The site on the small ribosomal subunit protein uS8 posed a problem of mixed chemistry. Its strands and loops presented aromatic and aliphatic side chains among amides and charged groups. Covering a greasy surface releases water favorably, but any polar group buried along with it needs a new partner.

Target sequence: MVCVNVLADALKSINNAEKRGKCPVLIRPCSKLIVRFLTVMMKHGYIGEFEIIDDRRAGKIVANLTGRLNKCGVISPRFGVKWQNNLLPSHQFGFIVLTTSAGIMDHEEARRKHTGGKILGFFF

Starting nanobody sequence: EVQLVESGGGLVQPGRSLTLSCAASGFLSSNSIMGWYRQAPGKQRELVAAIFEGSTKYADSVKGRFTISRDNAKNSIYLQMNSLRPEDTALYYCAALDIYRPYYYWGQGTQVTVSS

Structure prediction before any mutation:
Amino acid sequence: MVCVNVLADALKSINNAEKRGKCPVLIRPCSKLIVRFLTVMMKHGYIGEFEIIDDRRAGKIVANLTGRLNKCGVISPRFGVKWQNNLLPSHQFGFIVLTTSAGIMDHEEARRKHTGGKILGFFF
Amino acid sequence: EVQLVESGGGLVQPGRSLTLSCAASGFLSSNSIMGWYRQAPGKQRELVAAIFEGSTKYADSVKGRFTISRDNAKNSIYLQMNSLRPEDTALYYCAALDIYRPYYYWGQGTQVTVSS
């Protein structure tokens, strides 16, 4: 398991950059976990596109911010979740991000795929 | 089971104020995203305001006029609606998303009517 502390630090950097209106934000190190989480956020338009830069160390990510993100973070403890078919789709408060057997995805995608997983984090 | 109960709706004149309240029962704490949606006749339900851990978001149409707040001790949220307009007329729903059990919970709604 990739260290969740590294993800938490990355998301904290994004929160701070959004509060200060700064763009772009630099994230070190780059990890598959961080990239997958950011991909979910970008998919929903909460952040802009990001670039992965190989710096011959652990890599870095340069992410563009849209100003739409209010808060993001890692959720601890990481409870397991099974999905039920009675979730109401539509109007987006925000998203819960899960680790599932089919990969990292938001809770609405997990519902559509009828899969459960472990809670990883959120963006609001 | 989490239940959300809205109150505070009614008929008001344009330019006046109302406060909506939503009390949550069951296991719904500061670990939830809570907020208000509204549905006007013939329109889709739209987000009005949401609050999570002190962070707030608002629809553009209500920004500066409406304020969402949360009282964790009473397990309640409030929507202060100022400078009400006829276009704010709608059925207002309280909603919650529990981040530890990501299910949406909805209230039954409270009607707000703004007319002369």
């Amino acid at each position: 398991m990739v260290c969740v502390n590294v993800l938490a630090d990355a998301l904290k950097s994004i929160n701070n950059a959004e509060k200060r209106g700064k763009c772009p934000v630099l994230i070190r190190p780059c990890s598959k976990l961080i990239v997958r989480f950011l991909t979910v956020m970008m998919k929903h338009g909460y952040i802009g596109e990001f670039e992965i830069i190989d710096d011959r160390r652990a890599g870095k990510i340069v992410a563009n911010l849209t100003g739409r993100l209010n808060k993001c973070g890692v959720i601890s403890p990481r409870f397991g979740v099974k999905w039920q078919n009675n979730l109401l789709p539509s109007h987006q408060f925000g998203f819960i991000v899960l680790t599932t057997s089919a990969g990292i995805m938001d809770h609405e995608e997990a519902r559509r795929k009828h899969t459960g997983g472990k809670i990883l984090g959120f963006f609001f | 089971e989490v239940q959300l109960v809205e109150s505070g709706g009614g008929l008001v004149q344009p330019g006046r104020s109302l406060t909506l309240s939503c009390a949550a029962s069951g296991f719904l704490s500061s670990n939830s995203i809570m907020g208000w949606y509204r549905q006007a006749p013939g329109k889709q339900r739209e987000l009005v305001a949401a609050i999570f851990e002190g962070s707030t978001k608002y629809a553009d149409s209500v920004k500066g006029r409406f304020t969402i707040s949360r009282d964790n001790a009473k397990n309640s949220i409030y929507l202060q609606m100022n400078s009400l307009r006829p276009e704010d007329t709608a059925l207002y729903y309280c909603a919650a998303l529990d981040i530890y059990r990501p299910y949406y919970y909805w209230g039954q709604g409270t009607q707000v009517t703004v007319s002369s």

Every verdict on binding here came from a prediction of the interface, so structures and outcomes alike were computed rather than measured. Numbering runs sequentially along each chain and follows no antibody scheme. All swaps were in the binder, and each mutant was built from and compared with the template, meaning the best design up to that point.

## Mutant 1: all three CDRs

After Gly35 to Thr, Glu53 to Asn and Tyr104 to Phe, the binder was predicted to hold the target far more loosely than the template did. In the template, Glu53 formed a salt bridge with target Lys71, Tyr104 hydrogen-bonded to target His107 and Glu108, and Gly35 grazed target Phe93. The swaps removed a charge and a hydroxyl and added bulk. Any of these could have mattered, but the mutant could not be placed reliably on the target.

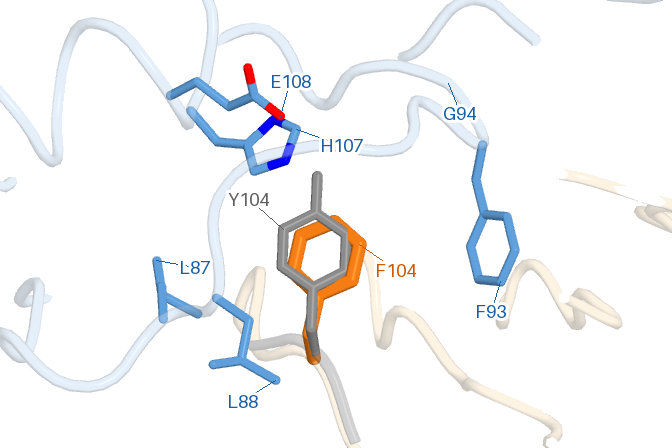
Tyr104 to Phe is overlaid on the template's pose, with the old side chain gray, the new one orange and target residues, including Phe93, His107 and Glu108, blue. Throughout, dashed lines are the polar contacts of just the one model drawn; some don't hold up in repeat predictions, and the text doesn't count them.

## Mutant 2: positions 99 and 102

The predicted outcome of Ile99 to Leu with Pro102 to Val was an improvement in engagement of the target. In CDR3, Leu99 kept the contacts with target Ile75 and Ile96 and added Phe122. Val102 kept target Val81, Ile96 and His107 and added Ile119. Binder Ser55 also gained a hydrogen bond to the backbone of target Asn70. Together, the reshaped side chains probably covered the hydrophobic strands more fully. This mutant became the template.

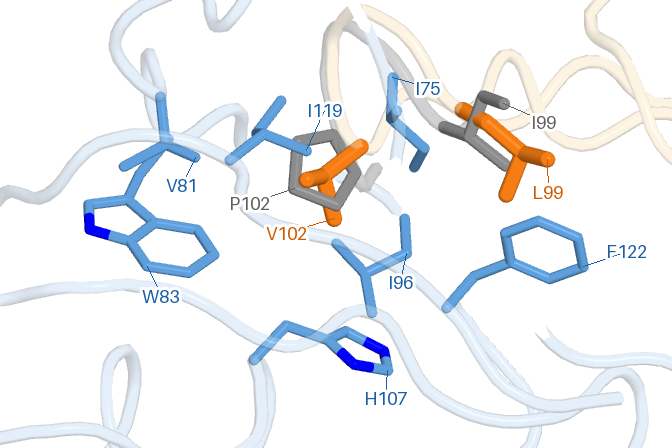
Ile99 to Leu and Pro102 to Val are shown with target Ile75, Val81, Ile96, Ile119 and Phe122.

## Mutant 3: positions 97, 98 and 101

Computed for Leu97 to Phe, Asp98 to Glu and Arg101 to Lys, all in CDR3: tighter binding. In the template, Leu97 lay against target Phe93 and Ile96, and the larger Phe97 reached His107 as well. Glu98 brushed target Ile96, where Asp98 had made no lasting contact, and Lys101 kept only a faint touch on target Ile119. Binder Tyr103 and Tyr104 gained contacts with the target loop around Asn86. An aromatic ring plausibly suited this patch, though its share of the gain was not isolated. All three swaps were carried forward.

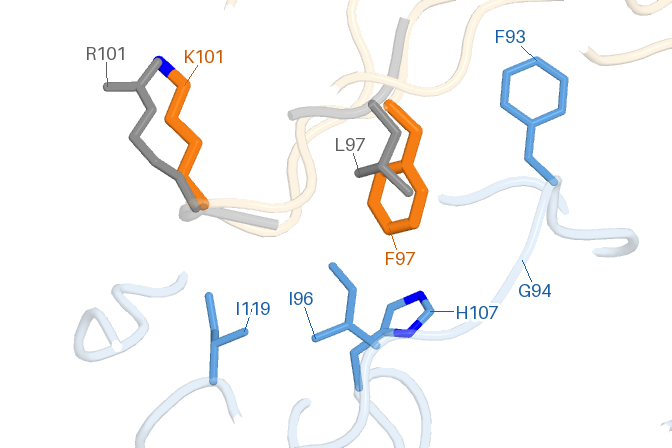
Leu97 to Phe and Arg101 to Lys are shown with target Phe93, Ile96, His107 and Ile119.

## Mutant 4: positions 31, 100 and 101

The binder was modified through Asn31 to Glu, Tyr100 to Leu and Lys101 to Arg, and its predicted affinity held about steady. Position 31 in CDR1 had no stable partner before or after. Tyr100 had covered target Ile75, Pro77 and Phe79, whereas Leu100 reached only Phe79. Arg101 gained a hydrogen bond to target Gln84, which may have offset the lost packing. The template was kept.

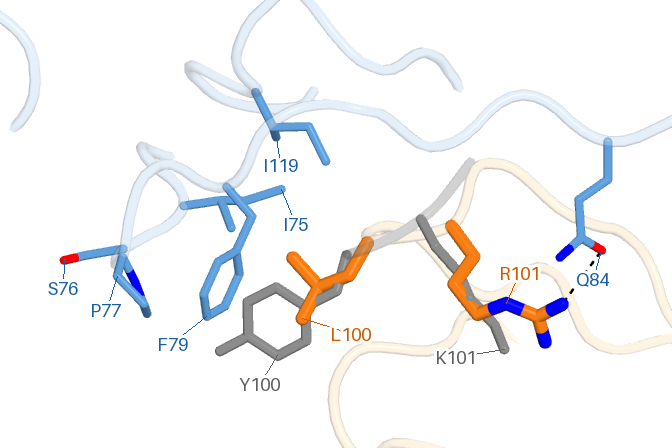
Tyr100 to Leu and Lys101 to Arg appear beside target Ile75, Pro77, Phe79 and Gln84.

## Mutant 5: positions 33, 53 and 98

As I read the prediction, Ile33 to Pro, Glu53 to Gln and Glu98 to Asp were a large loss for binding. Ile33 in CDR1 had rested on target Phe93 and Phe124, and Glu53 in CDR2 had paired with target Lys71. None of the new residues held a steady contact. The binder shifted, and its framework Tyr37 lost target Pro89 and hydrogen bonds to the backbone of target His91 and Phe93. Proline may have distorted CDR1, and neutral glutamine could not form the salt bridge. The swaps were dropped.

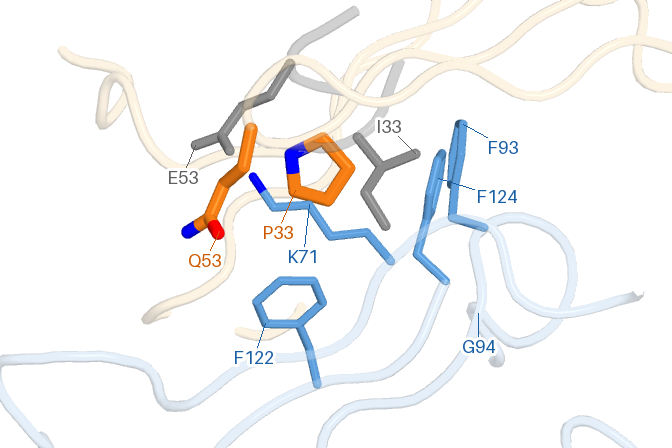
Ile33 to Pro and Glu53 to Gln appear beside target Lys71, Phe93 and Phe124.

## Mutant 6: position 95

After Ala95 to Thr, the modelled binder held the target more loosely than the template did. Both residues, at the base of CDR3, sat against target Phe93, so the contacts did not explain the loss. A branched, polar side chain may have fitted less comfortably beside that ring. Alanine stayed.

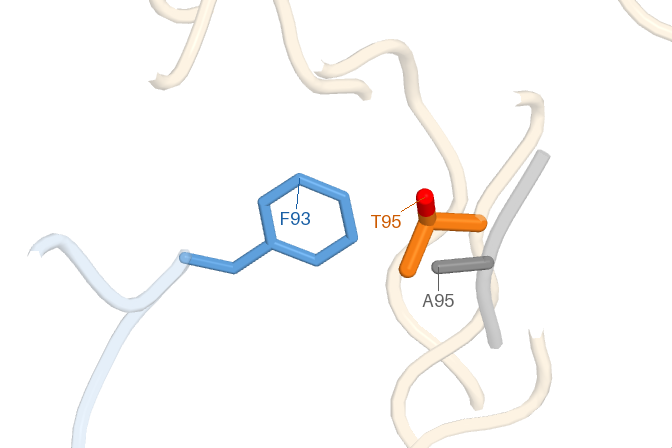
Ala95 to Thr is shown next to target Phe93.

## Mutant 7: positions 34 and 103

The computed outcome of Met34 to Asp with Tyr103 to His was a large loss of engagement. Met34 in CDR1 had only grazed target Phe93, while Tyr103 in CDR3 had leaned on target Gln84 and Asn86. Neither replacement kept a stable contact, and binder Tyr37 again lost its hydrogen bonds to the target backbone. Position 34 usually points into a nanobody's core, so a charge there may have disturbed the fold. Neither swap was kept.

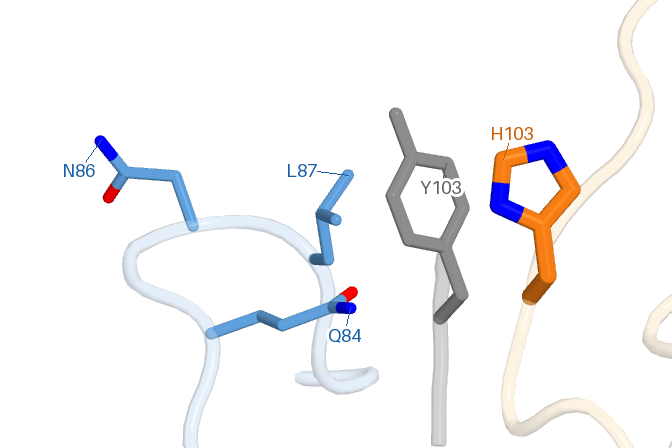
Tyr103 to His is shown with target Gln84, Asn86 and Leu87.

## Mutant 8: position 50

Computed for Ala50 to Val: much weaker binding. The methyl group of Ala50 in CDR2 had nestled against target Phe93 and Phe124, and with valine no dependable binding arrangement emerged. Since valine is also hydrophobic, its extra branched bulk was the likely trouble. The template kept alanine.

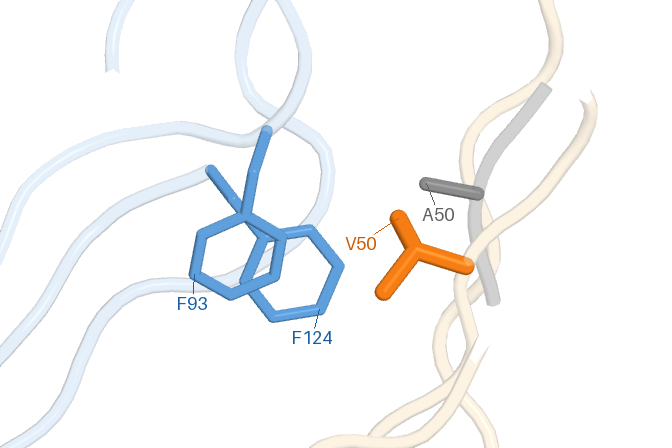
Ala50 to Val is shown with target Phe93 and Phe124.

## Mutant 9: position 97

The binder was changed through Phe97 to His alone, and its predicted affinity fell sharply. His97 still met target Phe93 and Ile96 but no longer reached His107. Binder Tyr37 also lost target Pro89 and its hydrogen bonds to that loop. This suggested that a smaller, more polar ring was a poor match for the greasy patch, and Phe97 remained.

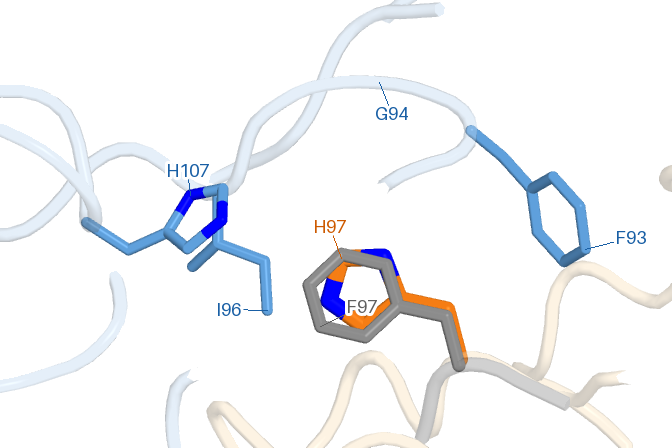
Phe97 to His appears among target Phe93, Ile96 and His107.

## Mutant 10: position 103

The way I saw it, Tyr103 to Pro was a large predicted loss for binding. Tyrosine had lain against target Gln84 and Asn86, while the mutant had no trustworthy placement. Proline both removed the ring and constrained the CDR3 backbone, and either effect could have been responsible. Tyr103 was retained.

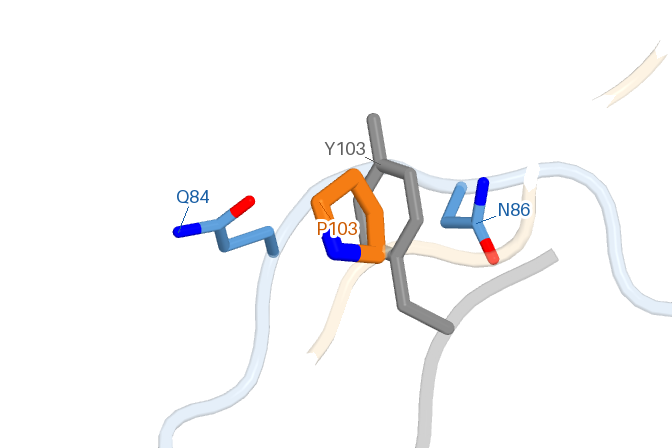
Tyr103 to Pro is overlaid on the template's pose beside target Gln84 and Asn86.

## Mutant 11: positions 33 and 99

After Ile33 to Leu and Leu99 to Ile, the binder was expected to hold on far more loosely than the template. Ile33 had touched target Phe93 and Phe124, and Leu99 target Ile75, Ile96 and Phe122. The new complex was too uncertain to read. Only side-chain branching had changed, which pointed to shape. The starting design had accommodated Ile99, so I suspected position 33, though the pair could not be separated. The template stood.

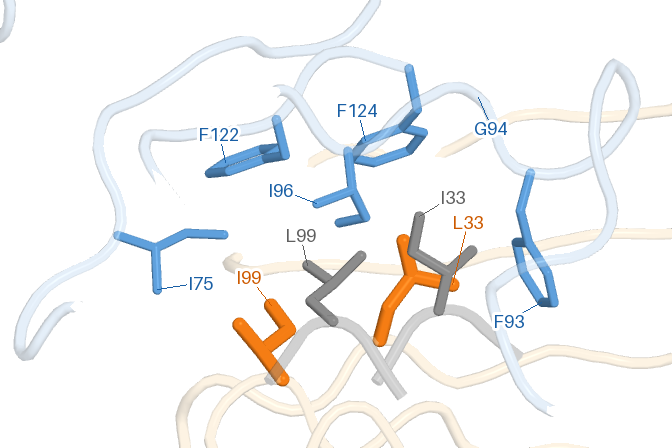
Ile33 to Leu and Leu99 to Ile are shown with target Ile75, Phe93, Ile96, Phe122 and Phe124.

## Mutant 12: position 31

The modelled outcome of Asn31 to Tyr was improved engagement of the target. Asn31 in CDR1 had made no lasting contact, whereas Tyr31 settled against target Ile75. The long aromatic side chain apparently reached hydrophobic surface that neither asparagine nor the earlier glutamate had used. Tyr31 entered the template.

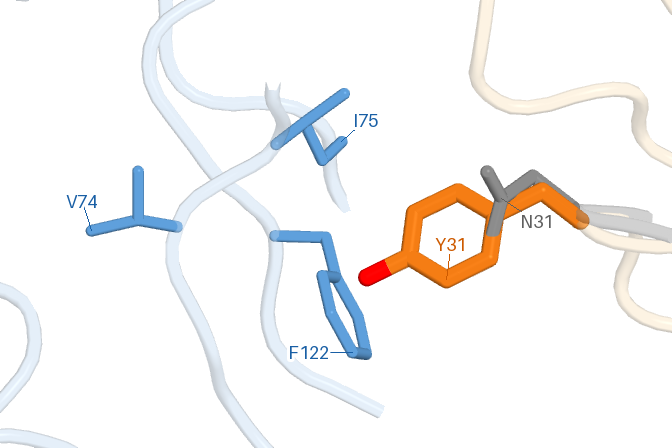
Asn31 to Tyr is shown with target Val74, Ile75 and Phe122.

## Mutant 13: positions 52 and 97

Computed for Phe52 to Met with Phe97 to Gly: far weaker binding. Phe52 in CDR2 had spanned target Lys71, Phe122 and Phe124, and Phe97 had covered target Phe93, Ile96 and His107. No reliable complex was found for the mutant. Trading one ring for a flexible chain and deleting the other probably removed too much packing surface. Both phenylalanines stayed.

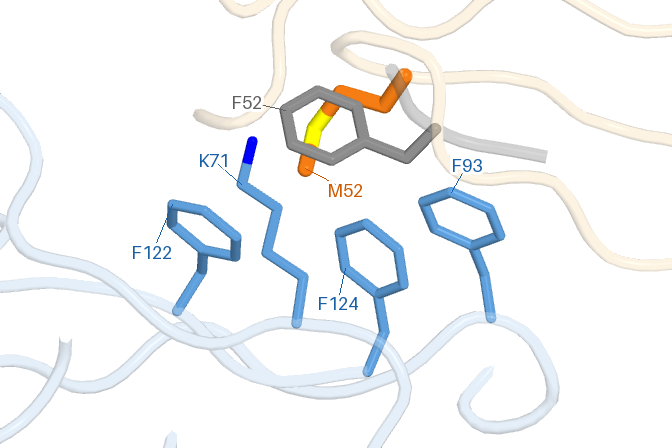
Phe52 to Met appears beside target Lys71, Phe93, Phe122 and Phe124.

## Mutant 14: positions 99 and 104

The binder was altered through Leu99 to Gln and Tyr104 to Phe, and its computed affinity dropped steeply. Gln99 kept target Ile96 and Phe122 but lost Ile75, placing an amide in hydrophobic surroundings. Phe104 lacked the hydrogen bonds that Tyr104 had by now formed with target Gln92 and the backbone of target Phe93. Binder Phe97, Tyr100 and Val102 also shed contacts, suggesting that much of CDR3 had loosened. The mutant was set aside.

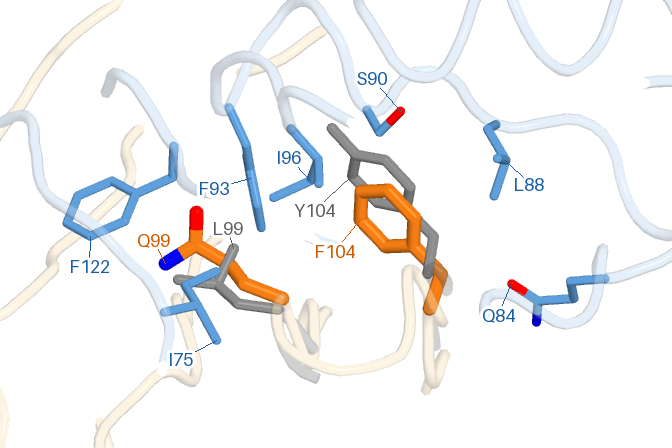
Leu99 to Gln and Tyr104 to Phe are shown with target Ile75, Gln84, Phe93, Ile96 and Phe122.

## Mutant 15: positions 31, 97 and 100

To my eye, Tyr31 to Leu, Phe97 to Leu and Tyr100 to Asp amounted to a heavy loss in predicted binding. Leu31 only skimmed target Ile75, and Leu97 fell short of target His107. Tyr100 had covered target Ile75, Pro77 and Phe79 and hydrogen-bonded to the backbone of target Ser76, but Asp100 made only glancing contacts. Smaller side chains and a charge beside nonpolar surface were both plausible causes. The template was unchanged.

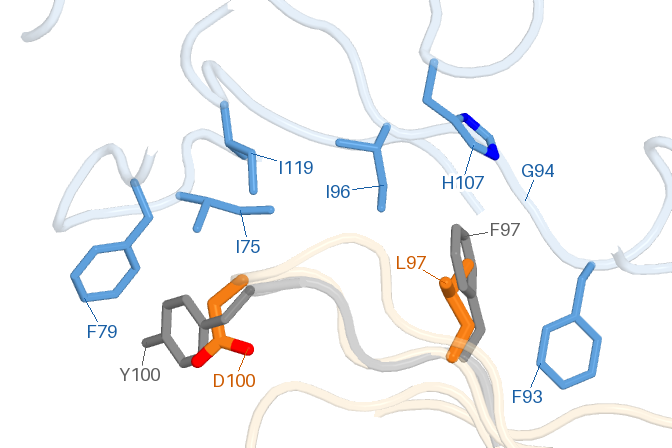
Phe97 to Leu and Tyr100 to Asp are shown with target Ile75, Phe79, Phe93, Ile96 and His107.

## Mutant 16: position 104

After Tyr104 to Phe alone, the binder was predicted to grip the target more loosely than the template did. The ring stayed on target Phe93, but the side-chain hydrogen bonds to target Gln92 and the Phe93 backbone disappeared. The residue's own backbone bond moved from target Asn86 to Gln84. Framework Tyr37 and Trp106 of the binder also lost bonds to the target backbone, and new contacts elsewhere apparently did not compensate. I inferred that the hydroxyl helped align the binder with this loop. Tyr104 stayed.

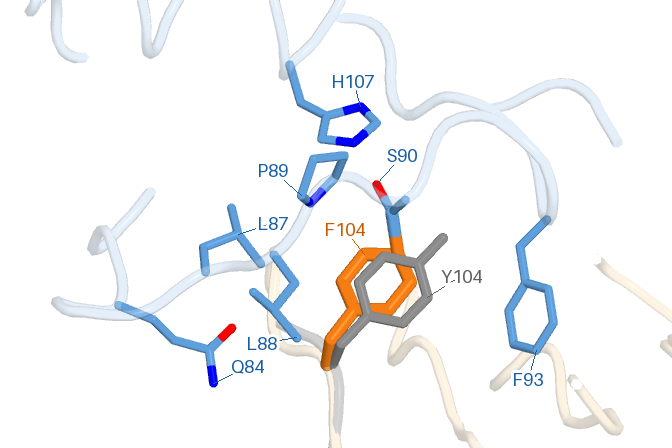
Tyr104 to Phe appears among target Gln84, Leu87, Leu88, Pro89, Ser90 and Phe93.

## Mutant 17: positions 50 and 104

The predicted outcome of Ala50 to Pro with Tyr104 to Phe was a loss of engagement. Pro50 retained alanine's contacts with target Phe93 and Phe124, while Phe104 again gave up the hydroxyl's hydrogen bonds. The result resembled that of Tyr104 to Phe alone, so compact proline may have fitted position 50 more easily than valine, although it was never tested by itself. Neither swap was carried forward.

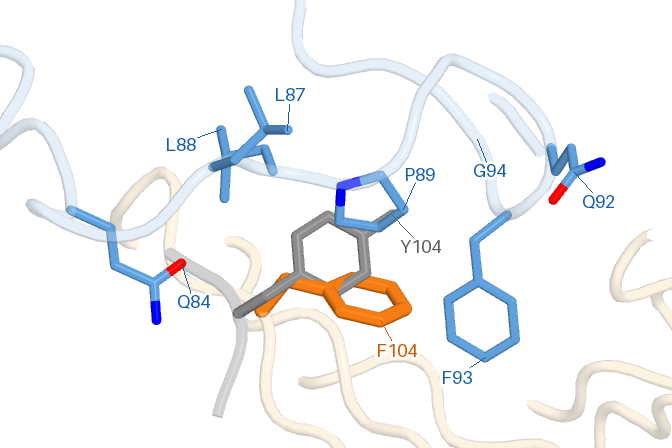
Tyr104 to Phe is shown with target Gln84, Pro89, Gln92 and Phe93.

## The final template and what the site favored

The best design was mutant 12, predicted to bind far better than the starting nanobody and modelled with a confident interface. It carried Asn31 to Tyr, Leu97 to Phe, Asp98 to Glu, Ile99 to Leu, Arg101 to Lys and Pro102 to Val.

Final sequence: EVQLVESGGGLVQPGRSLTLSCAASGFLSSYSIMGWYRQAPGKQRELVAAIFEGSTKYADSVKGRFTISRDNAKNSIYLQMNSLRPEDTALYYCAAFELYKVYYYWGQGTQVTVSS

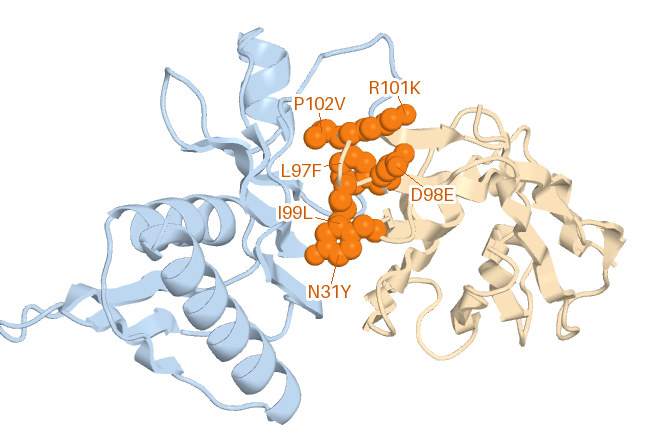
The whole final complex is shown with the target pale blue, the binder pale orange and the side chains that differ from the start as orange spheres.

The predictions favored a close hydrophobic fit around target Phe93 and Phe124, supplied by binder Ile33, Tyr37, Leu47, Ala50, Phe52, Ala95 and Phe97. Alanine did best at 50 and 95, and a large nonpolar ring at 97. Across target Ile75, Ile96, Ile119 and Phe122, the models favored broad coverage, with aliphatic Leu99 and Val102, introduced as a pair, and an aromatic Tyr31.

The favored designs also gave the site's polar groups partners. Binder Glu53 paired with target Lys71, Tyr37 and Tyr104 hydrogen-bonded to the loop bearing target Phe93, Tyr100 bonded to the backbone of target Ser76, and Tyr103 lay on target Asn86. Of these, only Tyr103 and Tyr104 were tested singly.

The predictions argued against branched bulk at binder positions 50 and 95, histidine at 97, proline at 103 and removal of the hydroxyl at 104. With less certainty, because the swaps came in groups, they also disfavored replacing Ile33 or Phe52, neutralizing Glu53, and placing an amide at 99 or a negative charge at 34 or 100.